# Designing a nanobody against an actinomycete carrier domain-containing protein

A methionine on one of the target's helices offers its long, flexible side chain to the binder, with nonpolar neighbours and a glutamate nearby. The target is a carrier domain-containing protein from Actinomycetes, possibly a single domain of it, and the binder is a 112-residue nanobody. Every structure and outcome here is a model's prediction, not an experimental measurement.

Target sequence: MSDQPTTAPVTAESIEQALLSFLEERTKTAVPPTQDLFASGLVSSMFAMELVVHLEQHYEVAIVGADLKLDNFRTVRQMTELVLRLRDASAAVGGA

Starting nanobody: EVQLVESGGGLVQAGGSLRLSCVASGIGSLSQILAWYRQPPGNERDWVATIKLGRTYYADSVKGRFTVSRDNAKNTLYLQMNSLEPEDTATYYCWDFILDIWGQGTLVTVSS

A model of the two together, with the target as the first chain:
């Protein structure tokens, strides 16, 4: 009897909370979802590049072309919206 | 002040090859997330290839013909273009994710 219980679907709220927790662990600072991570200095350029790969690996999406823009990673909210959009596209491709 | 400088463009016959280069000038250096774009005459700028932390990605129109690479020691981004076609005629730009800037471009003209 080890069936995993049904988990809540991946939602804007769950993605946002996961990213906030990830950032709080790395920066040791509570980060509002709308705070500009680059202008505030909370995220170095090296860490920003690691964030791109983190999102790809954790959510199993590819971030290329027009989606690969700094503005998509400036805030937790923007990253959340990006991931949701890409998961919809990735699910459609994977379903084919 | 940082500028990106593309080079290696020119006139080449269909089926030929060119290697484009991109370097950062001034006191900056290229990041680990970089891309090539191209703007055909009279058209919008299109994504060509991306390299991020060693992983490479290509537009369908160039897969198998183009190779993007980065030389960390030389701080240089390359685009090797093989089996060139007239439709590859464009001004090619490099782009850096962290700097969020474009180069001035290098013109590639592929004649039949």
């Amino acid at each position: 009897m080890s069936d995993q219980p049904t988990t809540a679907p991946v939602t804007a709220e769950s993605i946002e909370q996961a990213l906030l927790s990830f950032l709080e662990e790395r920066t040791k600072t509570a980060v509002p979802p709308t705070q500009d991570l680059f202008a505030s200095g909370l995220v170095s350029s090296m860490f920003a590049m690691e964030l791109v790969v983190h999102l790809e690996q954790h959510y199993e999406v590819a971030i290329v072309g027009a989606d690969l823009k700094l503005d998509n990673f400036r805030t937790v909210r923007q990253m959340t919206e990006l991931v949701l959009r890409l998961r919809d596209a990735s699910a459609a491709v994977g379903g084919a | 002040e940082v500028q990106l400088v593309e080079s290696g463009g020119g006139l080449v016959q269909a089926g030929g090859s060119l290697r484009l280069s991109c370097v950062a000038s001034g006191i900056g250096s290229l990041s680990q997330i970089l891309a090539w774009y191209r703007q055909p005459p009279g058209n919008e700028r299109d994504w060509v290839a991306t390299i991020k932390l060693g992983r490479t990605y290509y537009a369908d129109s160039v897969k198998g013909r183009f190779t993007v690479s980065r030389d960390n020691a030389k701080n240089t981004l390359y685009l090797q273009m093989n089996s060139l076609e007239p439709e590859d005629t464009a001004t090619y730009y490099c782009w850096d994710f962290i700097l969020d800037i474009w180069g001035q471009g290098t013109l590639v003209t592929v004649s039949s």

Numbering runs sequentially along each chain, without an antibody scheme. Every replacement is made in the binder, starting from the incumbent, the best design so far.

1. W95I and I98N change CDR3, where W95 rests on target L68 and K69, and I98 on target S45 and M49. Is the pair likely to make the binder stickier? No, it is predicted to be far less sticky and is dropped. No reliable binding position emerges. Lost nonpolar surface is a plausible cause, but neither replacement can be blamed alone.

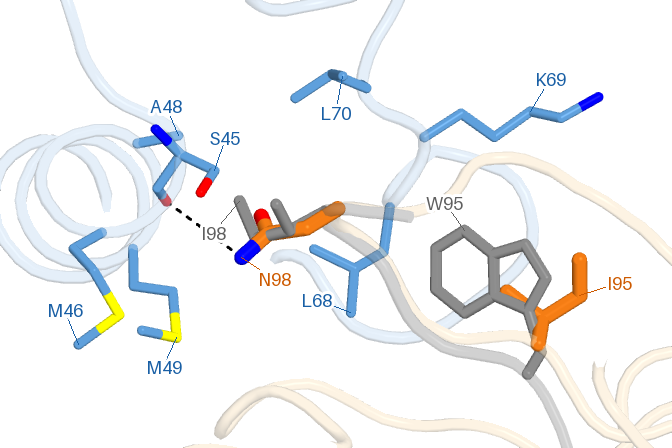
W95I and I98N near target S45, M49, L68 and K69, with old side chains gray, new ones orange and target residues blue. Here and below, any dashes link polar atoms that lie close in one sampled model; the discussion ignores those that don't recur across predictions.

2. K52W replaces a CDR2 lysine that forms a salt bridge with target E56 and a hydrogen bond to the target I63 backbone. F97I replaces a CDR3 ring touching target V52, L68, K69, L70 and F73. How does this variant compare with the incumbent? Predicted binding is far worse, and it is discarded. The complex cannot be placed with confidence; losing either the charge or the ring could be responsible.

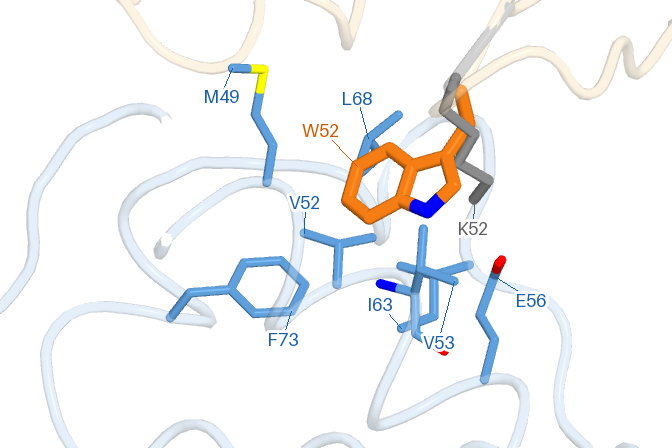
K52W laid onto the earlier design's pose, near target V52, E56 and I63.

3. K52R alone keeps the positive charge facing target E56 and I63. Would it help or hurt the interaction? It hurts badly in the prediction, so lysine stays. No convincing arrangement appears, suggesting that charge is not enough and that the bulkier arginine fits poorly in this design.

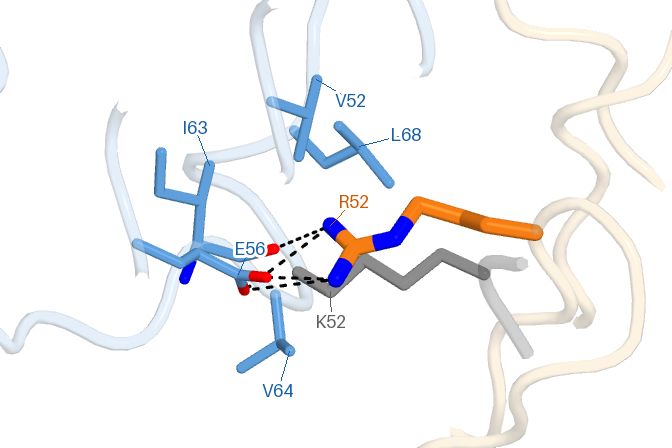
K52R beside target V52, E56 and I63.

4. Q32F changes a CDR1 residue lying against target M49, and I98L changes one touching target S45 and M49. Is this variant a tighter or a looser binder? Tighter, by prediction, and it becomes the incumbent. Both positions keep their partners, while binder S31 loses target M49. Better nonpolar packing around the methionine is a likely reason, though the two contributions cannot be separated.

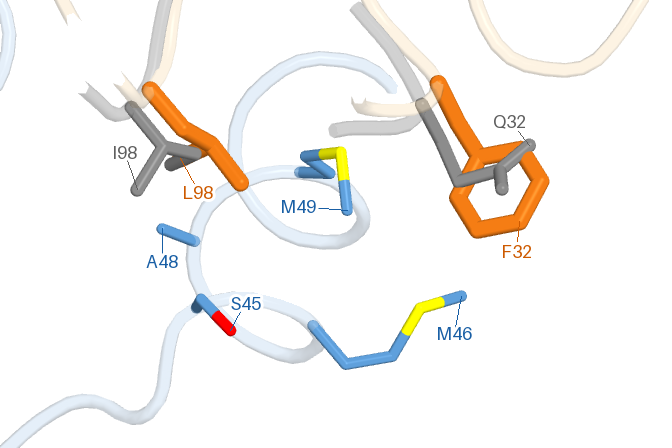
Q32F and I98L near target S45, M46 and M49.

5. T56K alters a CDR2 position with no lasting target contact, while F97Y adds a hydroxyl to the ring among target V52, L68, K69, L70 and F73. Before the pair goes on an order sheet, does it hurt binding? Yes, predicted binding suffers, and neither is kept. K56 finds no steady partner and Y97 keeps the same neighbours, so the contacts do not explain the loss. Burying the hydroxyl may be costly.

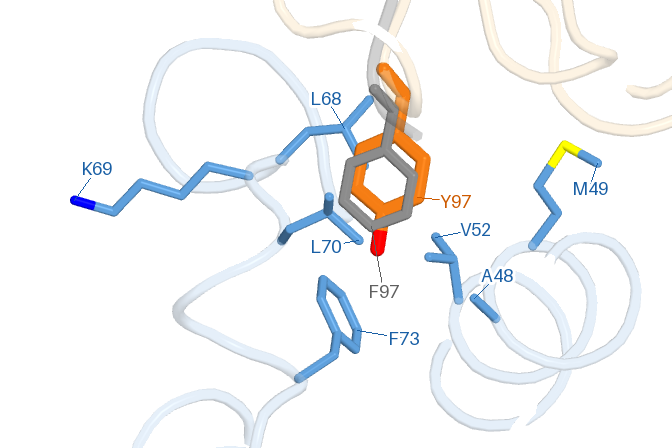
F97Y among target V52, L68, K69, L70 and F73.

6. K52R returns, now with L98Y. Binder K52 meets target V52, E56, I63 and L68, while L98 touches target S45 and M49. Is the pair likely to make the binder stickier? Yes, it is predicted to be stickier, and both replacements carry forward. Y98 reaches target F38, S44, S45 and A48 and hydrogen-bonds to the V43 backbone. R52 keeps the E56 salt bridge and touches target M49. Other contacts shift, including the loss of binder Y37's hydrogen bond to target G65. Since K52R failed alone, the tyrosine plausibly drives the gain, but that earlier test used a different incumbent.

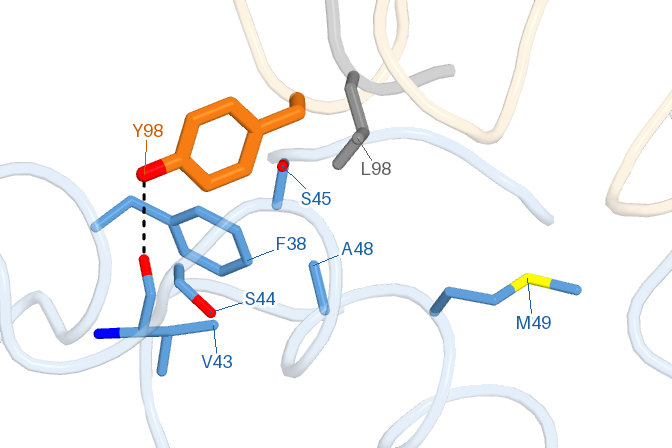
L98Y near target F38, V43, S44, S45 and A48.

7. Y57F removes the hydroxyl from a CDR2 ring resting on target V64. How does the binder now compare with the incumbent? It is predicted to bind comparably, so the incumbent stands. F57 still touches V64, suggesting that the hydroxyl adds little.

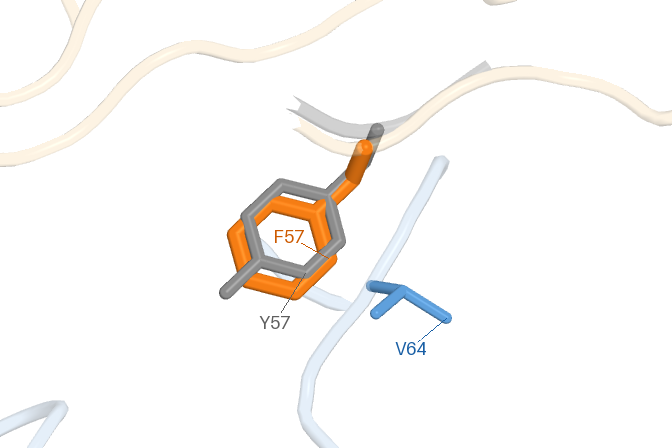
Y57F beside target V64.

8. D100W replaces a CDR3 aspartate that touches target L70, sits near the like-charged D71 and forms a salt bridge with R74. Would it help or hurt? It is computed to hurt greatly and is rejected. No dependable complex results. Losing the salt bridge or adding bulk probably outweighs any relief from repulsion.

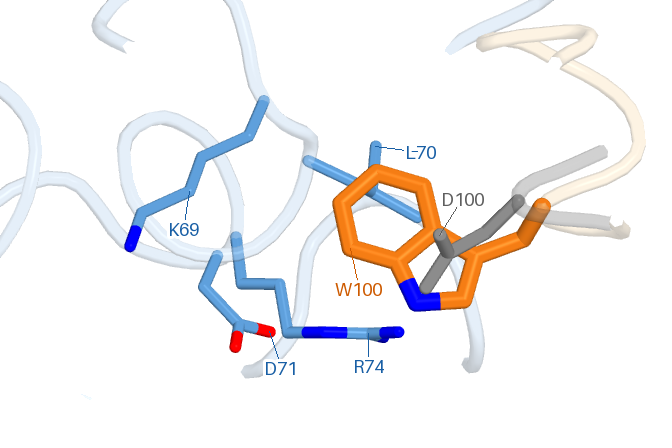
D100W laid onto the earlier design's pose, near target L70, D71 and R74.

9. Y57M replaces the ring on target V64, and Y98Q replaces the one spanning target F38, V43, S44, S45 and A48. Is this variant tighter or looser? Far looser in the model, and it is dropped. Its placement is too uncertain to assign contacts. Glutamine can hydrogen-bond but lacks tyrosine's reach and flat face, a plausible cause, although M57 may contribute.

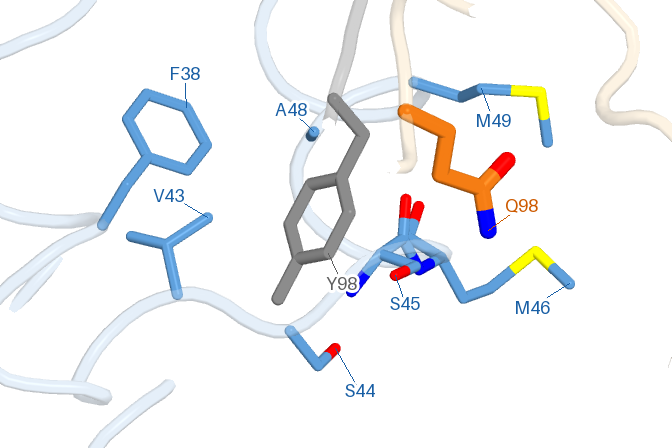
Y98Q near target F38, V43, S44, S45 and A48.

10. F97H puts a smaller, more polar ring where phenylalanine meets target L68, K69, L70 and F73. Before it is ordered, does it hurt binding? No, it is predicted to be essentially neutral, and F97 stays. H97 touches target L68 and L70 and hydrogen-bonds to the L68 backbone, while binder T50 gains a hydrogen bond to the target V64 backbone. These gains may offset the reduced packing.

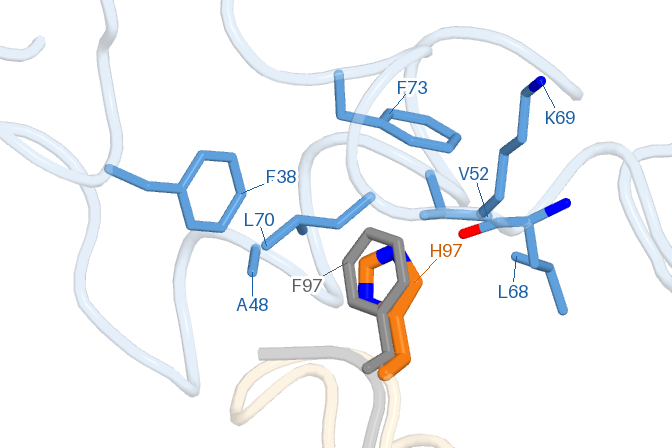
F97H among target L68, K69, L70 and F73.

11. Y57D swaps the ring on target V64 for a short acidic side chain. Is it likely to make the binder stickier? Yes, the model favors it, and it becomes the incumbent. D57 still touches V64, while binder R55 gains a salt bridge with target E56 and F97 regains target V52. The benefit may be indirect, through a resettling of CDR2.

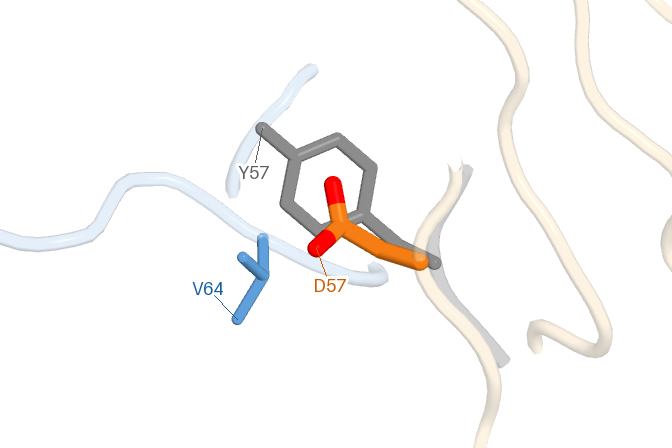
Y57D beside target V64.

12. F97Y alters the ring against target V52, L68, K69, L70 and F73, while Y98L removes the one reaching target F38 and the V43 backbone. How does this variant compare with the incumbent? It is expected to bind far worse and is discarded. No trustworthy binding position emerges. Leucine cannot make tyrosine's side-chain hydrogen bond, and F97Y appeared in an earlier losing pair, so both may contribute.

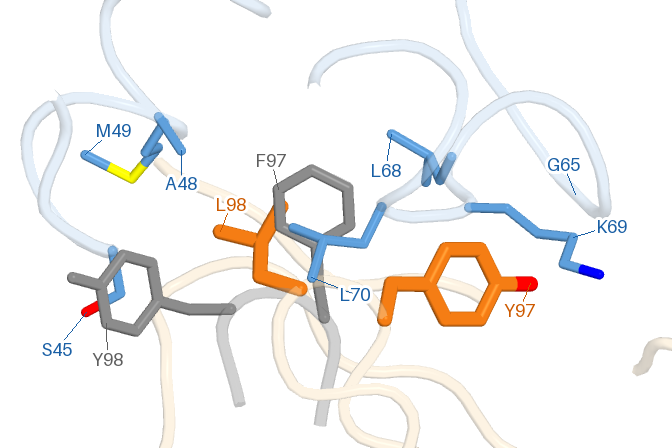
F97Y and Y98L near target S45, M49, L68 and L70.

13. R52N shortens and neutralizes the residue that pairs with target E56 and hydrogen-bonds to the target I63 backbone. Would it help or hurt? It hurts predicted binding severely, so arginine stays. N52 makes neither bond and only grazes target M49 and V52. The position seems to need length and positive charge, even with binder R55 nearby.

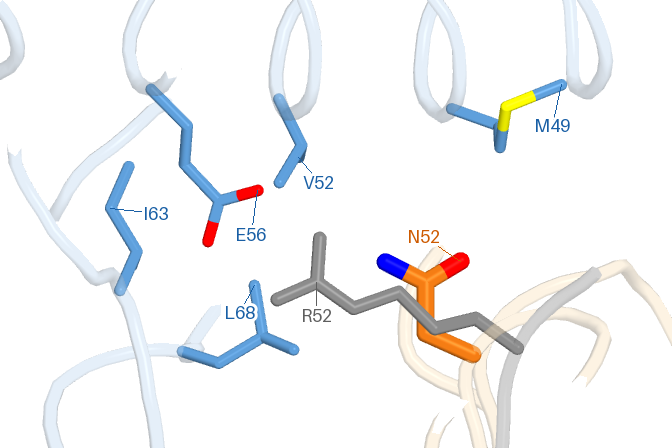
R52N near target M49, V52, E56 and I63.

14. I33T changes a CDR1 contact with target L68, and Y98W enlarges the ring beside target F38 that bonds to the V43 backbone. Is this variant tighter or looser? Far looser, by prediction, and neither replacement survives. T33 adds target M49 and W98 adds target L70, but the V43 hydrogen bond disappears, as does binder D100's salt bridge with target R74. Extra packing apparently cannot replace those bonds, though neither replacement is isolated.

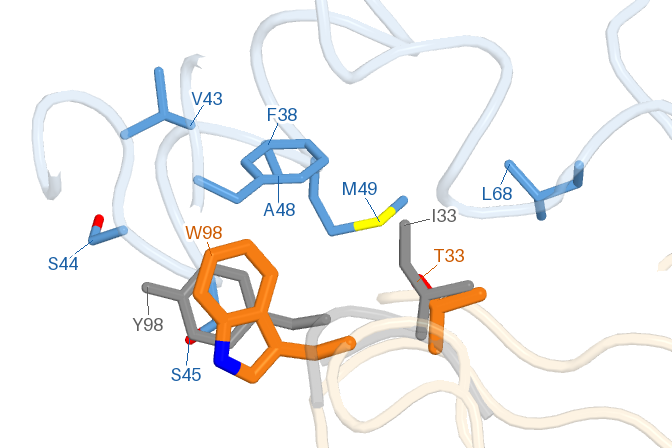
I33T and Y98W near target F38, V43, M49 and L68.

15. F97I alone puts a branched side chain where the ring touches target V52, L68, K69, L70 and F73. Before it goes on order, does it hurt binding? Yes, modelled binding suffers greatly, and F97 remains. I97 reaches only target L68 and K69. Given that histidine was tolerated, a flat ring probably fits here in a way that hydrophobicity alone cannot match.

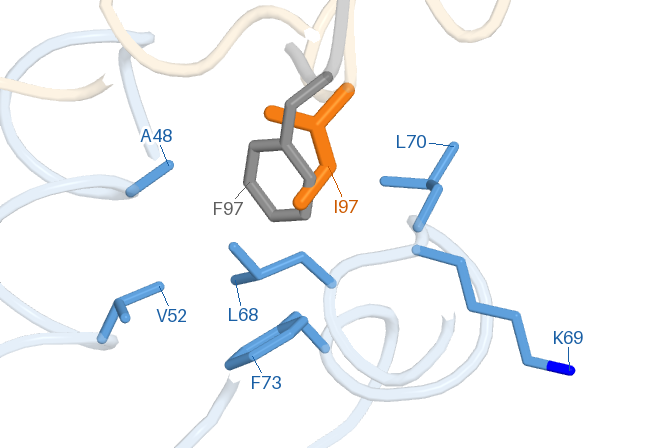
F97I among target V52, L68, K69, L70 and F73.

16. S31T adds a methyl group to a CDR1 residue that just brushes target S45. Is it likely to make the binder stickier? Yes, it is predicted to be stickier and becomes the incumbent. T31 now sits against S45, probably because the methyl fills a small gap.

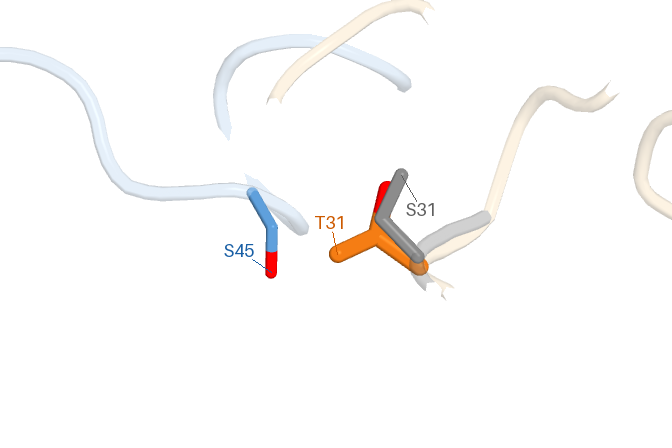
S31T beside target S45.

17. I33Y enlarges the residue on target L68, and D57S removes the charge from one that now only skims target V64. How does this variant compare with the incumbent? Computed binding is far worse, and it is dropped. Y33 touches target M49, V52 and L68 and hydrogen-bonds to the M49 backbone, while S57 still skims V64. These contacts do not explain the loss; crowding at 33 or the missing charge at 57 might.

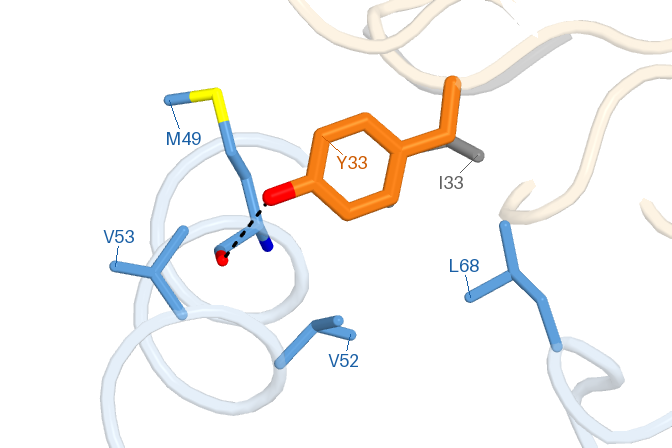
I33Y near target M49, V52, V53 and L68.

18. F32L and I33V shrink two CDR1 residues, the first covering target S45, M46 and M49, the second touching target L68. Would the pair help or hurt? It is predicted to hurt, and the incumbent stands. L32 loses target S45, while V33 keeps L68 and adds M49. Thinner coverage of the helix may be the reason, but either replacement could be responsible.

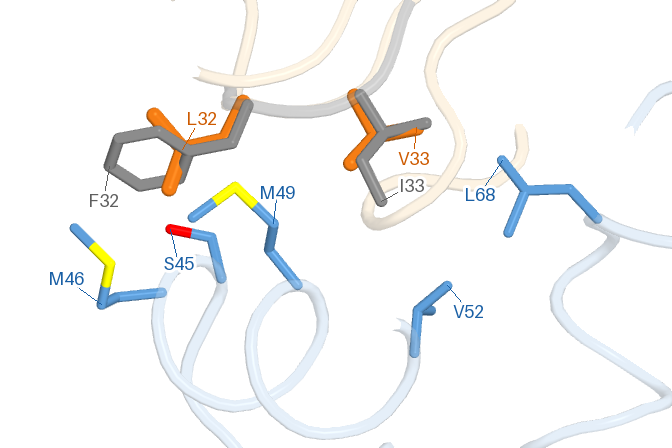
F32L and I33V near target S45, M46, M49 and L68.

The best design overall is variant 16, which carries S31T, Q32F, K52R, Y57D and I98Y relative to the start and is predicted to bind far better.

Final nanobody: EVQLVESGGGLVQAGGSLRLSCVASGIGSLTFILAWYRQPPGNERDWVATIRLGRTDYADSVKGRFTVSRDNAKNTLYLQMNSLEPEDTATYYCWDFYLDIWGQGTLVTVSS

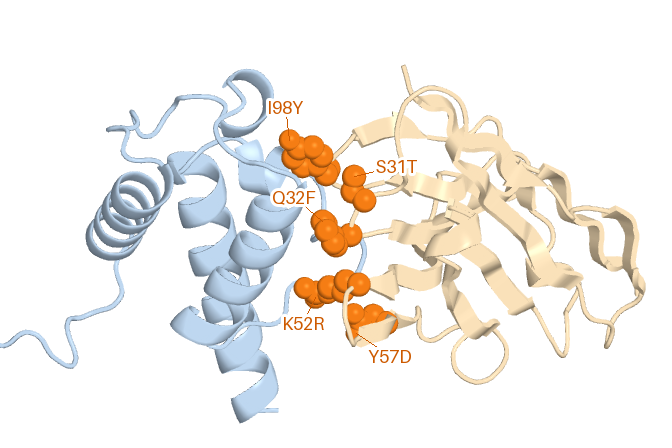
The whole final complex, with the target pale blue, the binder pale orange and side chains that differ from the start as orange spheres.

The predictions favor a binder with two aromatic anchors in CDR3. Phenylalanine at 97 fits among target V52, L68, K69, L70 and F73, with histidine a tolerated alternative. Tyrosine at 98 lies against target F38 and hydrogen-bonds to the V43 backbone. In CDR1, the favored combination is T31 on target S45, an aromatic F32 over target M46 and M49, and a medium-sized nonpolar I33 on target L68.

Around this core, the predictions favor complementary charges: binder R52 and R55 toward target E56, and binder D100 toward target R74. Arginine at 52 depends on context, having failed in the starting design. Binder position 57 needs no ring and does better with aspartate.

In the binder, the clearest things to avoid are a short neutral residue at 52, isoleucine at 97 and tryptophan at 100. Tyrosine at 97 and replacements of I33 or Y98 are also disfavored, though that evidence comes only from paired changes.